Side chains and backbone at a nanobody–cupin interface

A proline on a surface loop marks this site on the target, a ChrR-like cupin domain-containing protein from Streptosporangiales. Its ring lies against a tryptophan and a tyrosine of the binder, a nanobody. None of the binders here has been made or assayed, so all structures and effects on binding are predictions.

Target sequence: MITHMPRDLEWHPYTIPGSAPQVELARLRANRETGSFLALVRFPAGWARPGSGHYRCGEEFTVLEGELQVSGVTYRAGDAAWIPAGRERHDSRSDAGAMALAWFSGPAEWVPAPG

Starting nanobody: QLQLVESGGGLVQPGGSLRLSCEASGSTSIPDAMAWYRQAPGKQRELVAWITSDGGKIYADSVKGRFTISRDNAKNTVYLQMNSLRPEDTAIYYCAAFEYRYFGTTEHWGKGTPVTVSS

The two are predicted to dock like this:
């Protein structure tokens, strides 16, 4: 059994590719063979990744607190999304801040679209 | 460990040009991505330009058409050509390098090079 509680996790600054400012990230699980990982992510107010692009891996996320906007859709606490590998998204942001649980099916390589 | 050293900053008049360089050293492979960020006093650090190892690029809207990011993989160096500079471009410019890992992204940051645009 693996138990994780936010007060017991080790948080560290982390740069989501192509974005600013840094988030705080706590890794819950990682698989070295696939590069997949599960993490909690704290987005500061004003966080943004402008423009379009995609990850080479899939991403599932669930918003736990606050709001996260991706491709014009606002996700609030309890909302979740699955974004397949290679699926383009645009203009990710969190104006007021958020916390999300995110799973990546491999290394989180960001490929920006031509601008 | 990978070290990033920026150069090319300085004082320039509005409308002028500067070329920033960032050399990565320390016996490591080519980073998966490199970028320029900037931070003006009292403001959050913001992305200026991003370039992948295969040449994919992203620019902040405020610099599109004026700034060009490029990289020389043989020299492990990234450049930022800054044209038509404006006072609002005044900031400390930071070089960053990113390596994708099985548990996320490892990031490296330079110490920054100041750029001042004023008459």
């Amino acid at each position: 059994m693996i138990t994780h509680m936010p007060r017991d996790l080790e948080w560290h600054p982390y740069t989501i590719p192509g974005s600013a400012p840094q988030v705080e990230l706590a890794r819950l699980r990682a698989n070295r063979e696939t590069g997949s990982f599960l993490a909690l992510v704290r987005f500061p107010a004003g966080w943004a990744r402008p423009g379009s692009g995609h990850y080479r891996c899939g991403e599932e996320f669930t918003v736990l607190e606050g709001e996260l906007q991706v491709s014009g859709v606002t996700y609030r606490a309890g909302d979740a999304a699955w974004i397949p590998a290679g699926r383009e998204r645009h203009d990710s942001r969190s104006d007021a801040g958020a916390m999300a649980l995110a799973w990546f099916s491999g290394p989180a390589e960001w490929v920006p679209a031509p601008g | 460990q990978l070290q990033l050293v920026e150069s090319g900053g300085g004082l320039v008049q509005p409308g002028g040009s500067l070329r920033l360089s960032c050399e990565a050293s320390g016996s490591t492979s080519i980073p998966d991505a490199m970028a320029w960020y900037r931070q003006a006093p009292g403001k959050q650090r913001e992305l200026v330009a991003w370039i992948t190892s295969d040449g994919g690029k992203i620019y902040a809207d405020s610099v599109k058409g004026r700034f060009t990011i490029s990289r020389d993989n043989a020299k492990n160096t990234v450049y930022l050509q800054m044209n038509s500079l404006r006072p609002e471009d005044t900031a400390i410019y930071y070089c960053a390098a990113f390596e994708y890992r099985y548990f996320g992204t490892t990031e490296h940051w330079g110490k920054g090079t100041p750029v001042t645009v004023s008459s």

Numbering runs sequentially along each chain and follows no antibody scheme. Each mutant is built from, and compared with, the best design so far, called the incumbent.

The first mutant has threonine in place of Lys57, a CDR2 residue that only grazes the target's Pro112 and Ala113. Predicted affinity increases, and Thr57 is carried forward. Threonine is just as peripheral as lysine, so the contacts do not explain the gain.

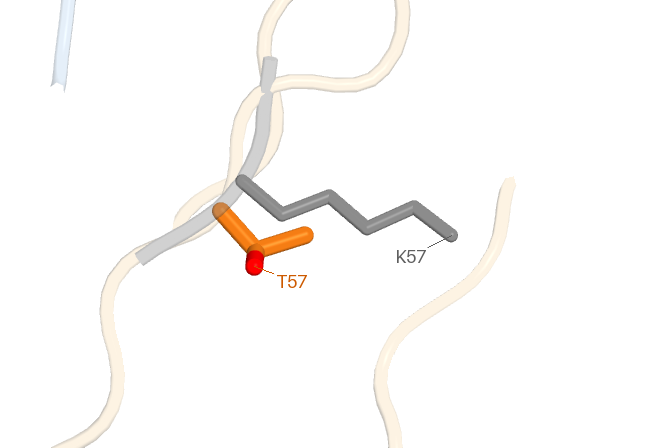
Threonine in place of Lys57, with the old side chain gray and the new one orange; target residues, blue in close-ups, are too distant to appear here. Only one of the repeated predictions is pictured each time, with dashes for its possible hydrogen bonds; some don't hold up in repeat predictions, and the text doesn't count them.

In CDR3, the binder's Tyr100 rests against Pro17, Ala108 and Glu109, all in target loops. Phenylalanine in place of Tyr100 brings a large predicted loss. No reliable binding arrangement emerges. Since only the hydroxyl is removed, that group probably matters.

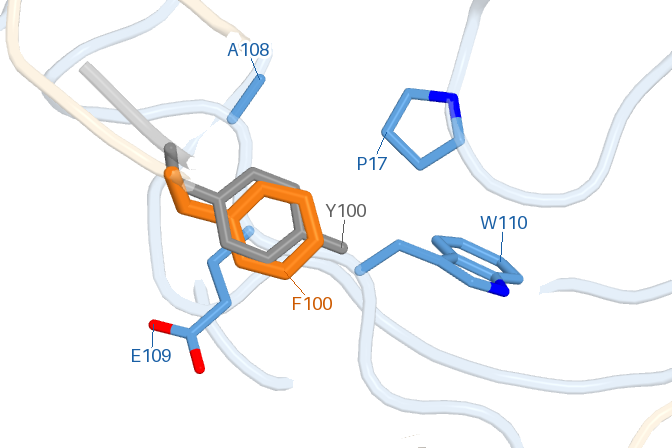
Phenylalanine in place of Tyr100, beside target Pro17, Ala108, Glu109 and Trp110.

Serine in place of Tyr100 offers the same target patch a hydroxyl without a ring. Predicted affinity decreases sharply. The nanobody cannot be placed with confidence, perhaps because serine is too short to span the space between the target loops.

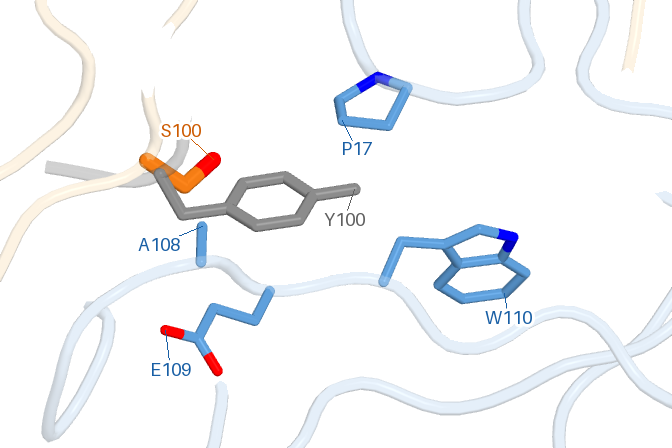
Serine in place of Tyr100, beside target Pro17, Ala108, Glu109 and Trp110.

Next comes methionine in place of Phe103, a CDR3 residue that lies against the target's Arg27 and Ala30 and hydrogen-bonds to Arg27 through its backbone. The prediction is essentially unchanged, and the incumbent stays. Methionine keeps these contacts, which suggests that another sizeable hydrophobic side chain can do the ring's job.

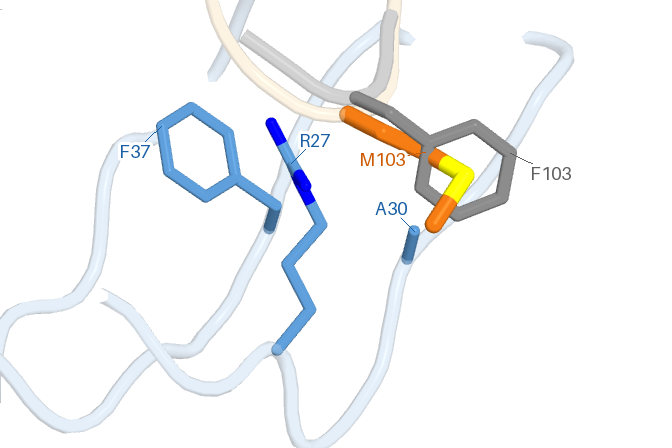
Methionine in place of Phe103, with target Arg27, Ala30 and Phe37.

Glu107 of CDR3 sits against the target's Tyr14 and Thr15, hydrogen-bonding to Gln22 and to both the backbone and side chain of Thr15. With phenylalanine in place of Glu107, the mutant comes out behind in the prediction. It docks differently, with the new ring on target Gly78. A nonpolar ring cannot supply the hydrogen bonds that presumably hold the original orientation.

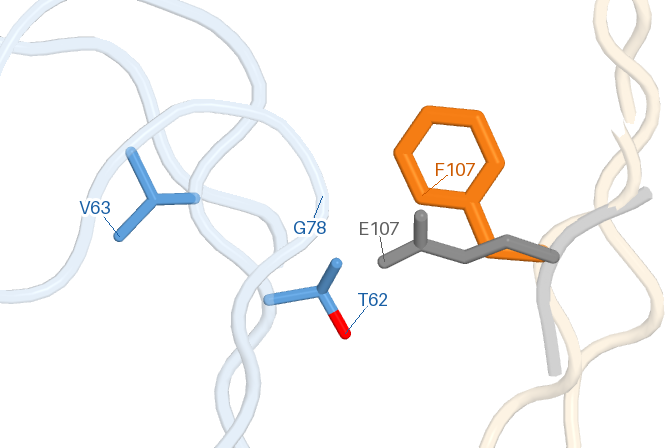
Phenylalanine in place of Glu107, with the old binder laid onto the new pose near target Thr62, Val63 and Gly78.

Asparagine in place of Tyr100 puts a small amide where the ring meets target Pro17, Ala108 and Glu109. This is expected to hurt badly. No dependable pose is found, so polarity alone seems a poor substitute for tyrosine's broad packing surface.

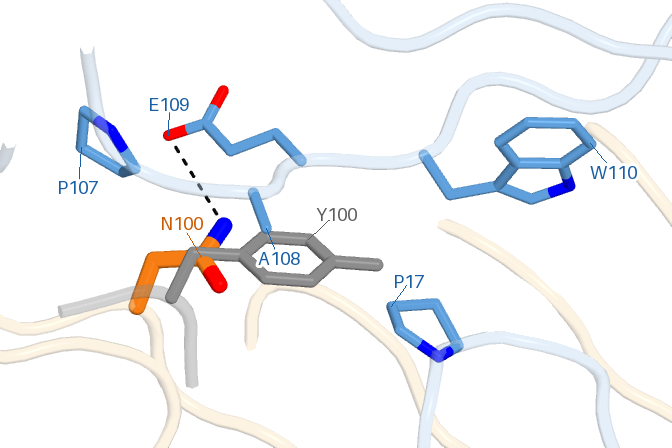
Asparagine in place of Tyr100, with target Pro17 and Pro107 through Trp110.

Isoleucine in place of Glu107 sets a branched hydrocarbon where the carboxylate bonds to target Thr15 and Gln22. The predicted loss is large. The complex has no convincing arrangement, and the likely cause is again that the target's polar groups lose their partner.

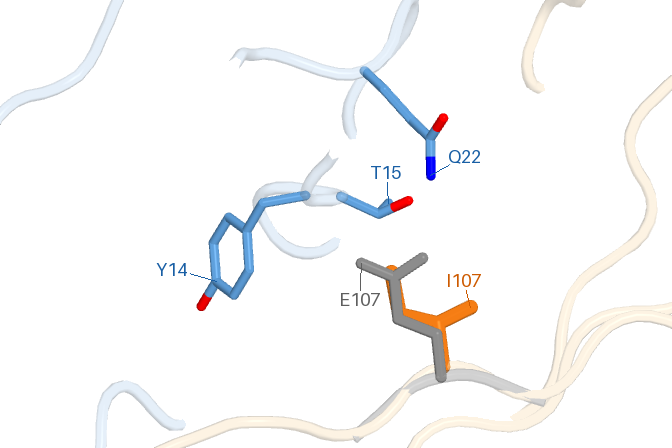
Isoleucine in place of Glu107, laid onto the earlier design's pose beside target Tyr14, Thr15 and Gln22.

Back in CDR2, isoleucine in place of Thr57 alters a residue that just brushes target Pro112 and Ala113. The mutant comes out about level in the prediction, so threonine stays. Isoleucine makes the same marginal contact. Both residues branch at the beta carbon, and that shape may count for more than the hydroxyl.

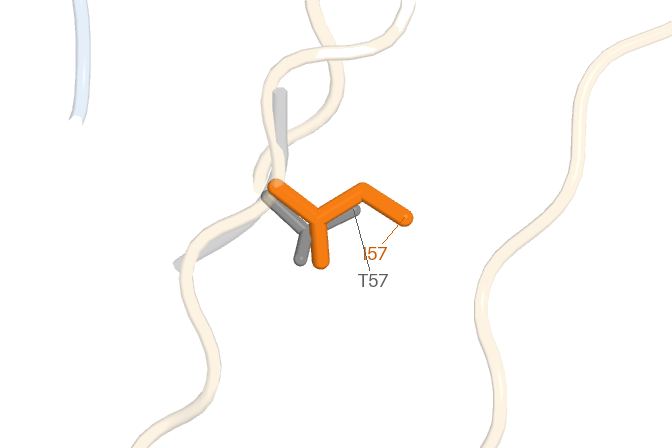
Isoleucine in place of Thr57, with no target residue near enough to draw.

In the incumbent, Tyr102 of CDR3 hydrogen-bonds to the target's Arg32 and leans on Arg32 and Gly35. With glutamine in place of Tyr102, predicted affinity decreases. Glutamine still touches Arg32 but loses the hydrogen bond and the Gly35 contact, plausibly because it lacks tyrosine's reach and rigidity.

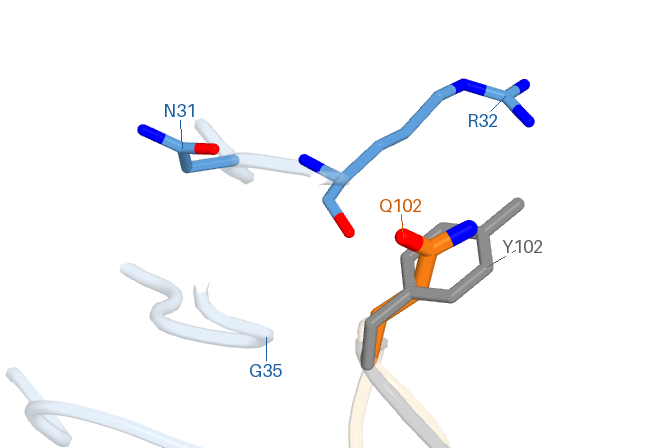
Glutamine in place of Tyr102, with target Asn31, Arg32 and Gly35.

Glycine in place of Thr105 removes the side chain of a CDR3 residue that packs against target Tyr14 and hydrogen-bonds to it through both side chain and backbone. The modelled interface improves greatly, and this mutant, carrying Thr57 and Gly105, becomes the incumbent. The backbone of Gly105 now bonds to target Arg27, while that of its neighbour Gly104 picks up Tyr14. Glycine allows backbone angles that other residues resist, so it probably lets the loop settle into a better fit. A side chain can make good contacts and still cost more than it contributes.

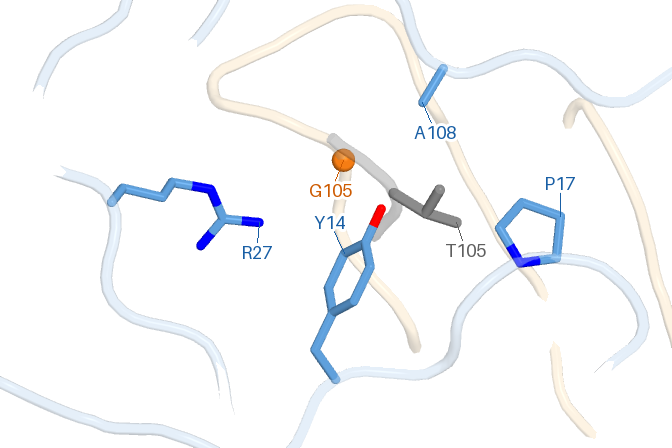
Glycine in place of Thr105, with target Tyr14, Pro17, Arg27 and Ala108.

Glutamate in place of Gly105 adds a long, charged side chain where the backbone meets target Arg27. Predicted affinity falls steeply. No trustworthy pose remains. Although an acid near an arginine looks attractive, the position appears to need glycine's small size or flexibility.

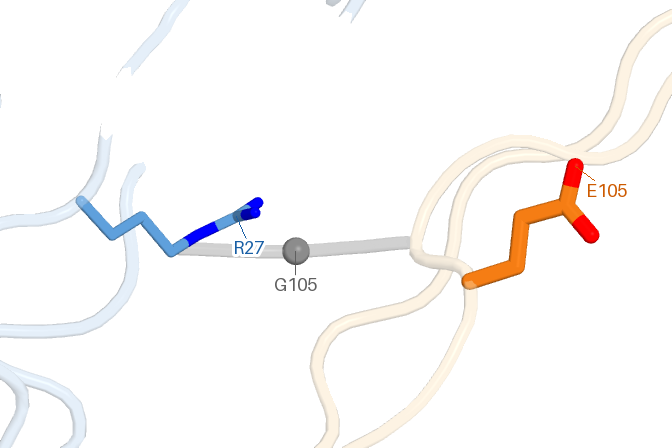
Glutamate in place of Gly105, laid onto the earlier design's pose beside target Arg27.

Aspartate in place of Glu107 keeps the charge facing target Tyr14, Thr15 and Gln22 but shortens the side chain by one methylene. It comes out far behind in the prediction. The same packing and hydrogen bonds are present, so the contacts do not account for the loss. Possibly the shorter chain reaches its partners only under strain.

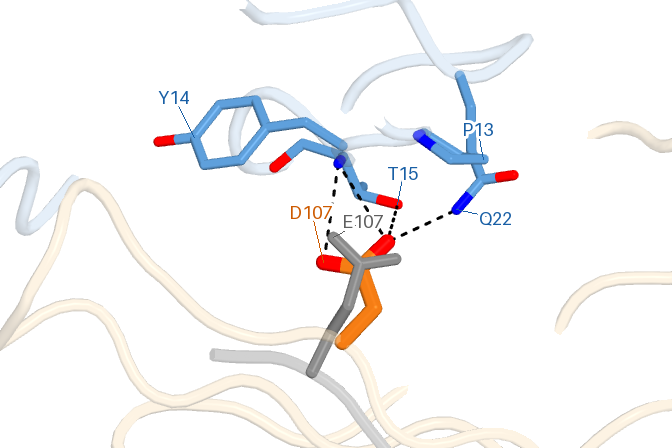
Aspartate in place of Glu107, with target Pro13, Tyr14, Thr15 and Gln22.

Phenylalanine in place of Tyr100 is now tried alongside Gly105, where the tyrosine still meets target Pro17, Ala108 and Glu109. The result is a large predicted loss. This time the complex is modelled with the ring against the same residues. The hydroxyl is again implicated, though the contacts do not reveal its role.

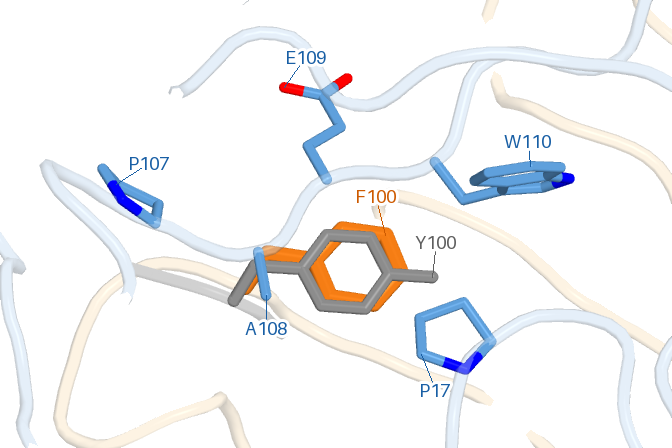
Phenylalanine in place of Tyr100, with target Pro17 and Pro107 through Trp110.

Tryptophan in place of Thr57 adds bulk at a position that now only skims target Pro112. The substitution is expected to hurt severely. Tryptophan hardly touches Pro112 either, leaving no explanation in the contacts. Taken with lysine, threonine and isoleucine, it suggests that CDR2 itself prefers a compact, branched residue here.

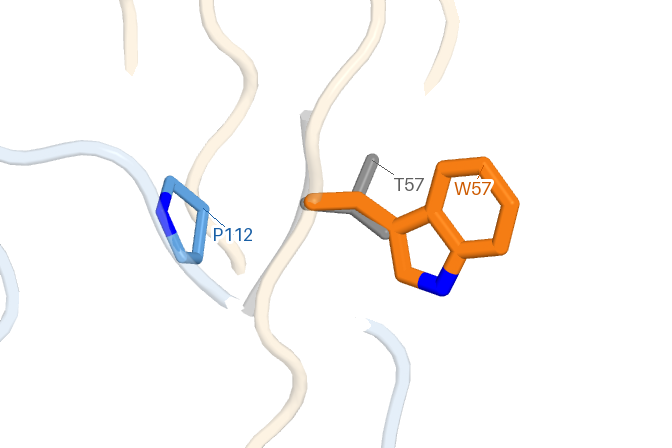
Tryptophan in place of Thr57, near target Pro112.

Tyrosine in place of Gly104 changes the CDR3 residue whose backbone bonds to target Tyr14. The modelled interface deteriorates. The new ring lies against target Arg27, but the bond to Tyr14 disappears, as does the backbone bond from binder Phe103 to Arg27. The added side chain apparently disturbs the loop's fit.

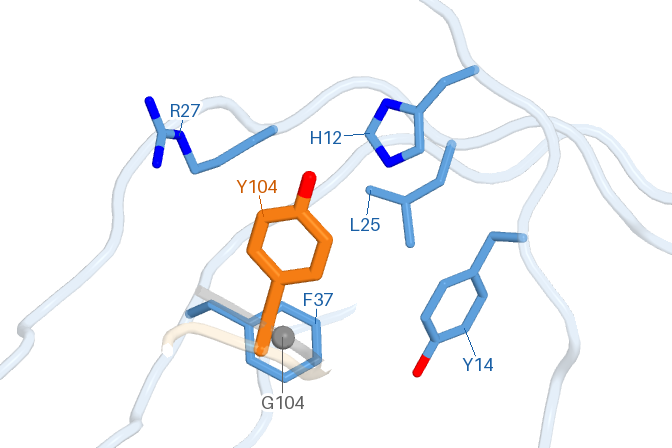
Tyrosine in place of Gly104, with target His12, Tyr14, Leu25, Arg27 and Phe37.

Trp50 of CDR2 covers the target's Pro17 and Gly18. With asparagine in place of Trp50, predicted affinity decreases greatly. The nanobody has no well-defined placement. Proline and glycine pack well against a flat aromatic face, which a small amide probably cannot replace.

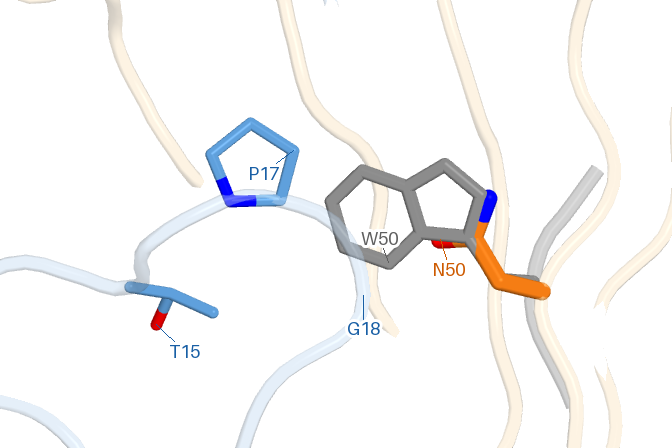
Asparagine in place of Trp50, with target Thr15, Pro17 and Gly18.

Lysine in place of Tyr100 brings a flexible, positive side chain to the position touching target Pro17, Ala108 and Glu109. This mutant falls far behind in the prediction. Lysine finds no stable partner, even in Glu109, and the nanobody shifts. Binder Asp54 loses its salt bridge to target Arg56, Phe103 its backbone bond to target Arg27, and Glu107 its packing against target Tyr14. Tyr100 thus seems to help position the whole interface.

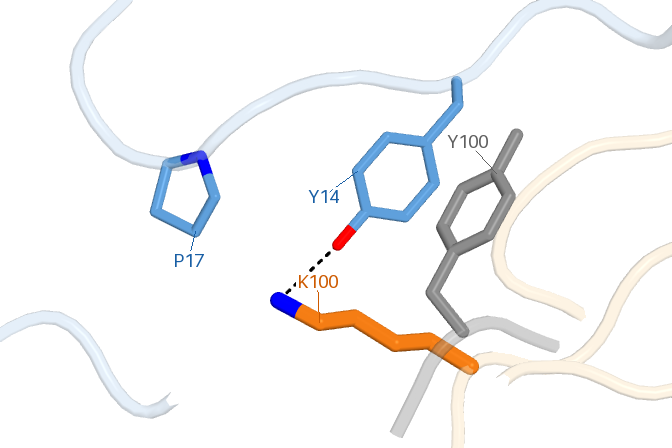
Lysine in place of Tyr100, with the old binder laid onto the new pose near target Tyr14 and Pro17.

The best design of the series has threonine in place of Lys57 and glycine in place of Thr105. It comes out far ahead of the start in the prediction, and its interface is modelled with moderate confidence.

Final nanobody: QLQLVESGGGLVQPGGSLRLSCEASGSTSIPDAMAWYRQAPGKQRELVAWITSDGGTIYADSVKGRFTISRDNAKNTVYLQMNSLRPEDTAIYYCAAFEYRYFGGTEHWGKGTPVTVSS

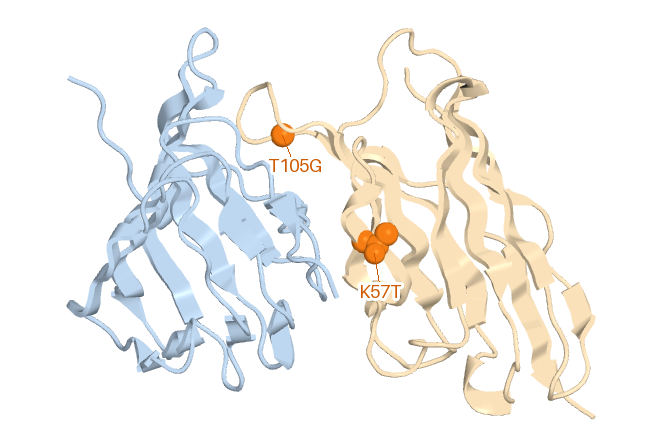
The final complex, with the target pale blue, the binder pale orange and the side chains that differ from the start as orange spheres.

Against this target, the predictions favor aromatic faces around its Pro17: tryptophan at binder position 50 and specifically tyrosine at 100. They favor glutamate at 107 to hydrogen-bond with target Thr15 and Gln22, and glycines at 104 and 105, whose backbones meet target Tyr14 and Arg27. Binder position 103 accepts phenylalanine or methionine, and 57 accepts threonine or isoleucine. Tyrosine is preferred to glutamine at 102, although that comparison precedes Gly105 and the residue is not among the final design's main contacts.

Other modelled contacts support this core but are never varied. Framework Tyr37, Gln44 and Leu47 meet the target loop from Gly18 to Pro21, binder Thr52 and Ile58 rest on target Pro112, and binder Asp54 pairs with target Arg56. The predictions argue against giving up the ring at 50, either the ring or the hydroxyl at 100, or the acid's length or polarity at 107. They also disfavor adding large side chains at 104 or 105, and placing a long or bulky residue at 57.